The target is a HEPN domain-containing protein from Selenomonas, possibly a single domain of it: MKQGSRFMNDKRKKLPEMETLRDIAERNLQAAENILRNYPNDDGMLNIVGYHLQQCIELALKHVLETHAVKYPRTHDIDDLLDLLPEACADDFTSVAQYARIISQLESRTRYIKGYRVKLETIKDVLVVAQLTMRRL

The starting binder is a nanobody (VHH): EVQLQESGGGLVQAGGSLRLSCAASGSISSSDSMGWYRQAPGKQREVVAVILSNGNTLYVDSVKGRFTISRDNAKNTVYLQMNSLKPEDTAVYYCNVPWSTLGGDGEWGKGTLVTVSS

The site is a helical surface where the target's hydrophobic L36, Y99, L127, V128 and L132 lie among charged residues such as E33, K124 and D125. Initially, the binder's CDR1 pairs D32 with target K124, CDR2 covers Y99, D125, V128 and L132, and CDR3 reaches E33, L36, K124, L127 and V128. Residues are numbered sequentially along each chain, not by an antibody scheme.

All structures and binding effects described here are computed predictions rather than measurements.

## Mutant 1: G104I

Consider G104I, in CDR3. Relative to the starting design, predicted affinity is raised. The glycine has no stable contact, whereas isoleucine lies against target L36, R37 and P40. Added nonpolar contact may help, but so may changes elsewhere: binder S33 gains a hydrogen bond to target D125, and framework E46 and V60 engage target R135. This mutant becomes the parent.

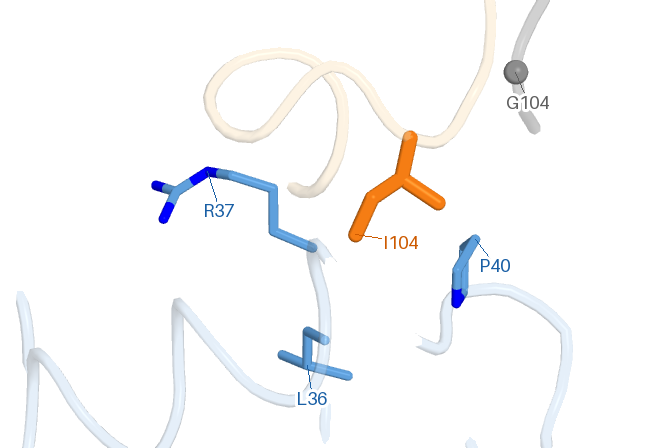
G104I beside target L36, R37 and P40, with the old binder overlaid on the new pose, the old side chain gray, the new one orange and target residues blue. These views use one predicted model apiece and draw its polar contacts as dashes; the text counts only contacts that most of the models share.

## Mutant 2: N56F, L58D, G103L

Introducing N56F and L58D in CDR2, with G103L in CDR3, is predicted to raise binding. F56 trades a hydrogen bond to target Q98 for broader packing across T94, S95 and Q98. D58 gives up the leucine's packing on S95 and V128, keeps L132 and forms a salt bridge with R136, which binder D61 releases. L103 only grazes target L36, R37 and P40, while I104 leaves L36. The individual contributions cannot be separated, and all three substitutions are carried forward.

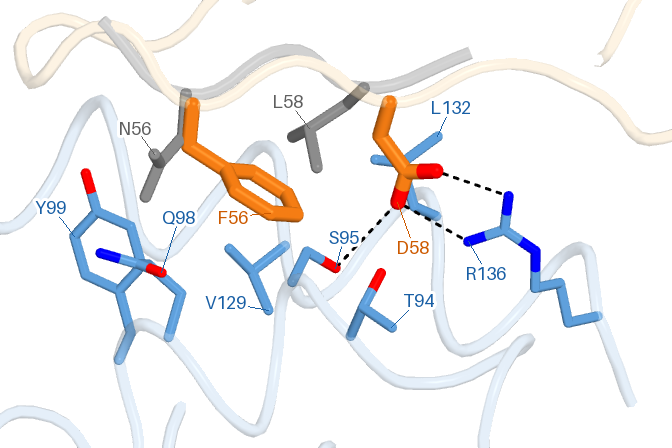
N56F and L58D with target residues including T94, S95, Q98, L132 and R136.

## Mutant 3: S53K

The S53K variant is predicted to bind less strongly than the parent. This CDR2 serine hydrogen-bonds to target D125 through both backbone and side chain. Lysine loses that grip and reaches E121 instead, while binder N54 loses its bond to target Y99. An exposed, flexible salt bridge seems a poor exchange for short hydrogen bonds that hold the loop in place. S53 stays.

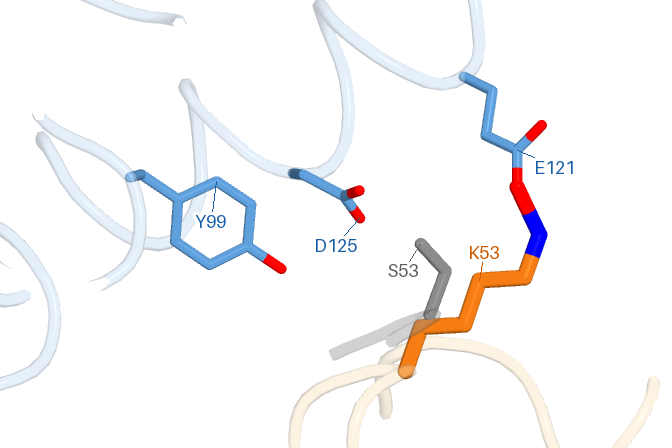
S53K with target Y99, E121 and D125.

## Mutant 4: S33P, L102V

For the variant combining S33P in CDR1 with L102V in CDR3, the computed verdict is an improved binder. Proline replaces a hydrogen bond to target D125 with packing on K124 and V128, and neighbouring D32 regains its salt bridge to K124. The shorter V102 leaves target L127, keeps E33 and gains a backbone hydrogen bond to R37. Either loop may be seated better, and both substitutions enter the parent.

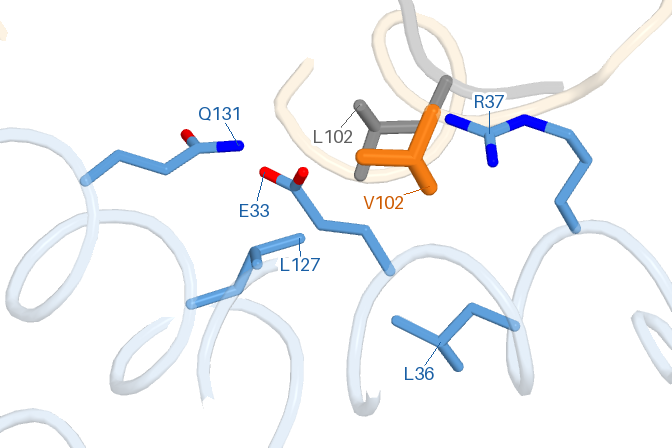
L102V with target E33, L36, R37, L127 and Q131.

## Mutant 5: G106A

G106A is predicted to be affinity-neutral. Neither glycine nor alanine makes a lasting target contact at this CDR3 position, so the added methyl group presumably has nothing to engage. The parent is unchanged.

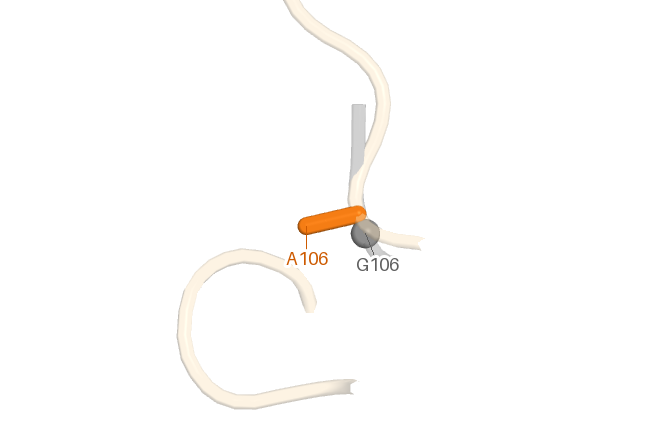
G106A, with no target residue near enough to be drawn.

## Mutant 6: P98S

With P98S in CDR3, modelled affinity is neither raised nor lowered. Proline rests on target V128, which serine merely brushes. Binder V102 gains contact with target L127 as W99 loses L36, so these shifts may offset one another. The substitution is not adopted here.

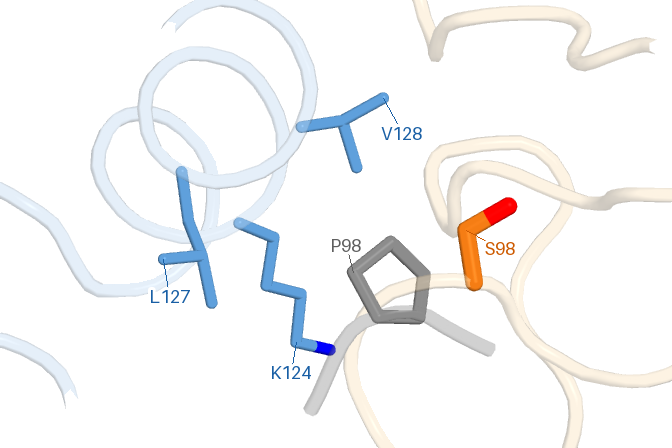
P98S with target K124, L127 and V128.

## Mutant 7: P33T, L52I

Introducing P33T in CDR1 and L52I in CDR2 is expected to lower binding sharply. Threonine keeps target V128 and hydrogen-bonds to D125, but loses the proline's packing on K124. Isoleucine keeps Y99 and shifts from V128 to D125. Binder S53 also loses its backbone bond to D125, and F56 leaves Q98. Either substitution could be unsettling CDR2, and both are discarded.

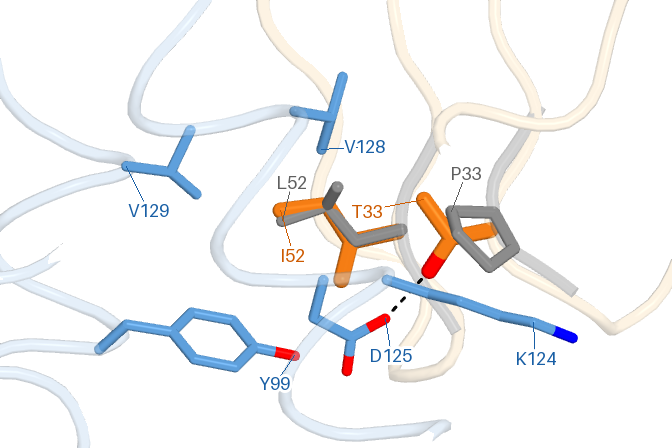
P33T and L52I with target Y99, K124, D125, V128 and V129.

## Mutant 8: D32N, F56V

The variant with D32N in CDR1 and F56V in CDR2 is expected to bind about as strongly as the parent. The salt bridge to target K124 becomes a hydrogen bond, and valine retains only Q98 from the phenylalanine's patch. Compensation may come from binder N54 meeting target Y99, and from D58 and K64 bonding to the target backbone at S95 and D91. The parent keeps D32 and F56.

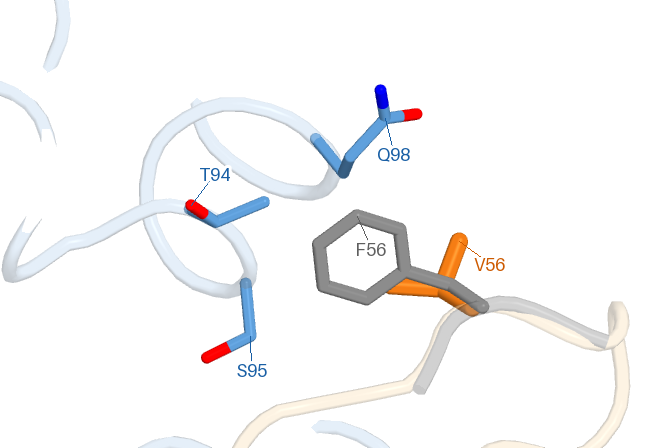
F56V with target T94, S95 and Q98.

## Mutant 9: L52M

For L52M in CDR2, the prediction is an equivalent binder. Methionine preserves the leucine's packing on target Y99 and V128 and adds D125. A flexible hydrophobic side chain of similar size apparently fills this space equally well, and L52 is retained.

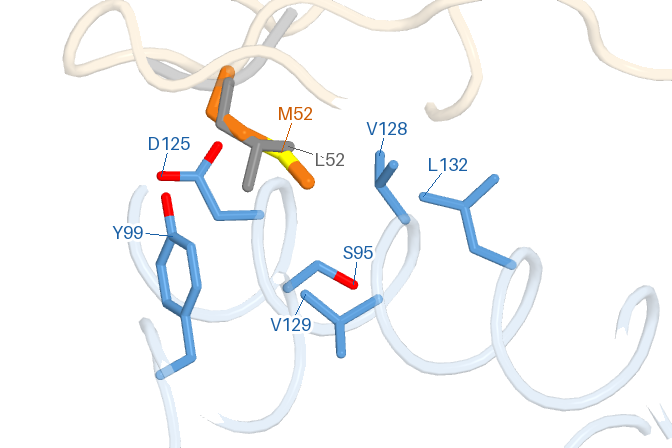
L52M with target residues including Y99, D125, V128 and L132.

## Mutant 10: L52P, L103Y

L52P in CDR2 with L103Y in CDR3 is computed to be strongly affinity-reducing. Proline loses target V128 and only skims Y99 and D125. Tyrosine settles against L36 and P40 more fully than leucine, but binder W99 loses target L36 and L120. Lost hydrophobic packing and proline's backbone constraint are plausible causes, although the tyrosine may share responsibility. Neither is kept.

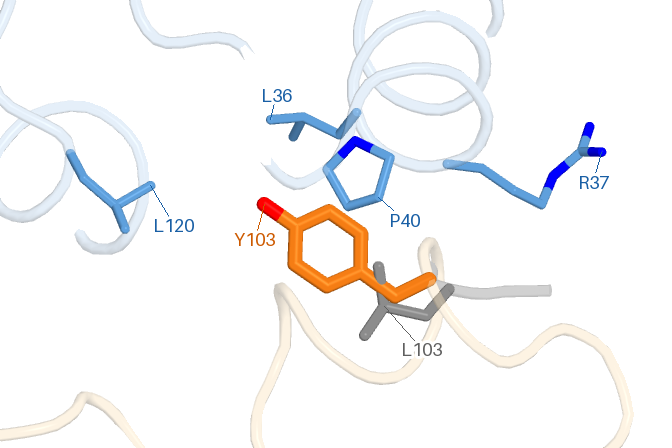
L103Y with target L36, R37, P40 and L120.

## Mutant 11: L52I, F56Y

Consider L52I with F56Y, both in CDR2. Predicted affinity falls below the parent's. Isoleucine still contacts target Y99 and V128, while tyrosine keeps S95, hydrogen-bonds to T94 and stops packing on Q98. Binder S53, D58 and Y59 lose hydrogen bonds to target D125, S95 and R136, respectively. The S53 backbone bond also disappears in the earlier L52I mutant, hinting that branching near the backbone displaces the loop. The parent stands.

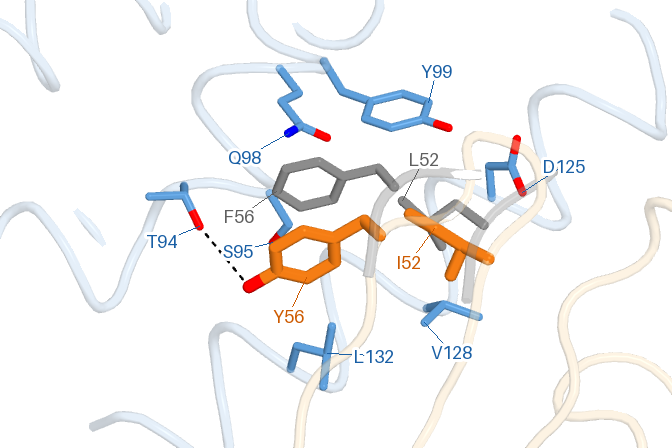
L52I and F56Y with target residues including T94, S95, Q98, Y99 and V128.

## Mutant 12: S100L

Introducing S100L in CDR3 is predicted to strengthen binding. Neither residue holds a target contact. Elsewhere, binder K64 gains a hydrogen bond to the backbone of target D91 and W99 loses L36, but the contacts do not explain the improvement. L100 joins the parent.

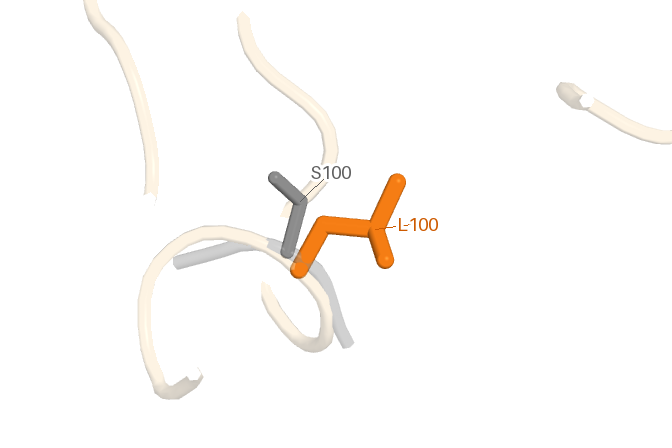
S100L, with no target residue within drawing range.

## Mutant 13: P33G, S53R, F56Y, L103R

The variant carrying P33G, S53R, F56Y and L103R, spread over all three CDRs, is predicted to bind far less strongly. Glycine abandons target K124 and V128. R53 forms a salt bridge with D125 in place of the serine's hydrogen bonds. Y56 scarcely reaches T94 and Q98, and R103 keeps P40 but loses L36. The new charge pair seemingly cannot repay such widespread loss of packing, and the set is dropped.

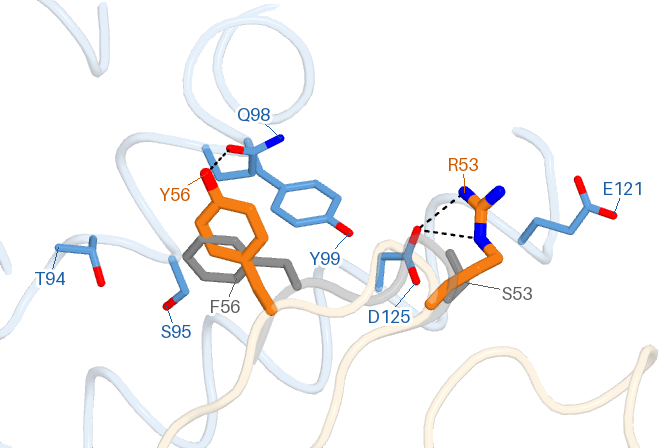
S53R and F56Y with target T94, S95, Q98, Y99, E121 and D125.

## Mutant 14: N54S, P98S, T101V, I104G

For N54S in CDR2 with P98S, T101V and I104G in CDR3, the modelled verdict is an improved binder. S54 hydrogen-bonds to target Y99, which the asparagine hardly reaches. S98 preserves contact with V128, and position 101 stays off the target. I104 has by now lost its contacts, and the restored glycine lightly touches R37. Binder V102 loses its bond to R37 but gains target L127 and Q131, while L103 gains E33, suggesting that CDR3 has resettled. All four are carried forward, with none individually credited.

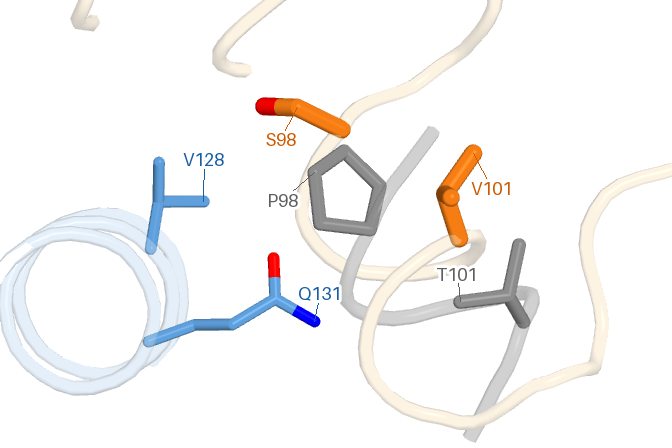
P98S and T101V with target V128 and Q131.

## Mutant 15: P33N

P33N in CDR1 is predicted to be strongly affinity-reducing. Asparagine replaces packing on target K124 and V128 with hydrogen bonds to D125 and the K124 backbone. Binder E46 and V47 also lose target R135, and D58 loses its bond to S95. Because this substitution stands alone, it suggests that proline's compact, rigid ring matters more than added polar bonds. P33 stays.

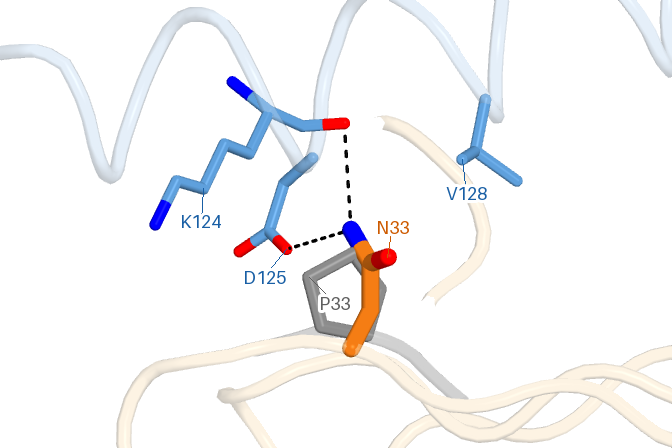
P33N with target K124, D125 and V128.

## What the predictions favor

The best design is mutant 14, predicted to bind far better than the start, with a confidently modelled interface: EVQLQESGGGLVQAGGSLRLSCAASGSISSSDPMGWYRQAPGKQREVVAVILSSGFTDYVDSVKGRFTISRDNAKNTVYLQMNSLKPEDTAVYYCNVSWLVVLGDGEWGKGTLVTVSS

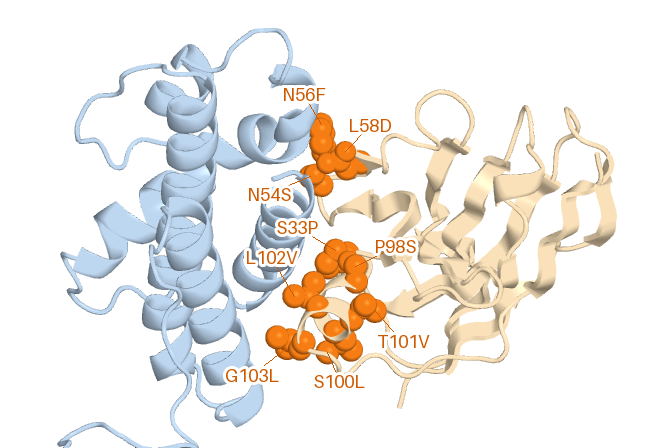
The final complex, with the target pale blue, the binder pale orange and side chains that differ from the start as orange spheres.

The predictions favor a nonpolar centre over target V128, Y99 and L132, supplied by binder P33, V50 and leucine or methionine at 52. Beside it, short polar side chains suit the target: S53 bonds to D125 and S54 to Y99. Binder F56 covers target T94, S95 and Q98, while W99, V102 and L103 together provide hydrophobic contact with L127 and the E33–R37 stretch.

Around this centre, the binder's acidic D32, E46 and D58 meet target K124, R135 and R136, although a variant with N32 and V56 is tolerated. Binder position 98 accepts proline or serine, and 106 glycine or alanine. L100 is favored for reasons the contacts leave open.

The clearest things to avoid are asparagine in place of P33 and lysine in place of S53. Threonine or glycine at 33, isoleucine or proline at 52, arginine at 53, tyrosine at 56, and tyrosine or arginine at 103 appear only in unfavorable combinations, so the evidence against each is weaker. Across these mutants, a new hydrogen bond or salt bridge is generally not predicted to pay when it disturbs the central packing or the hold of S53 on target D125.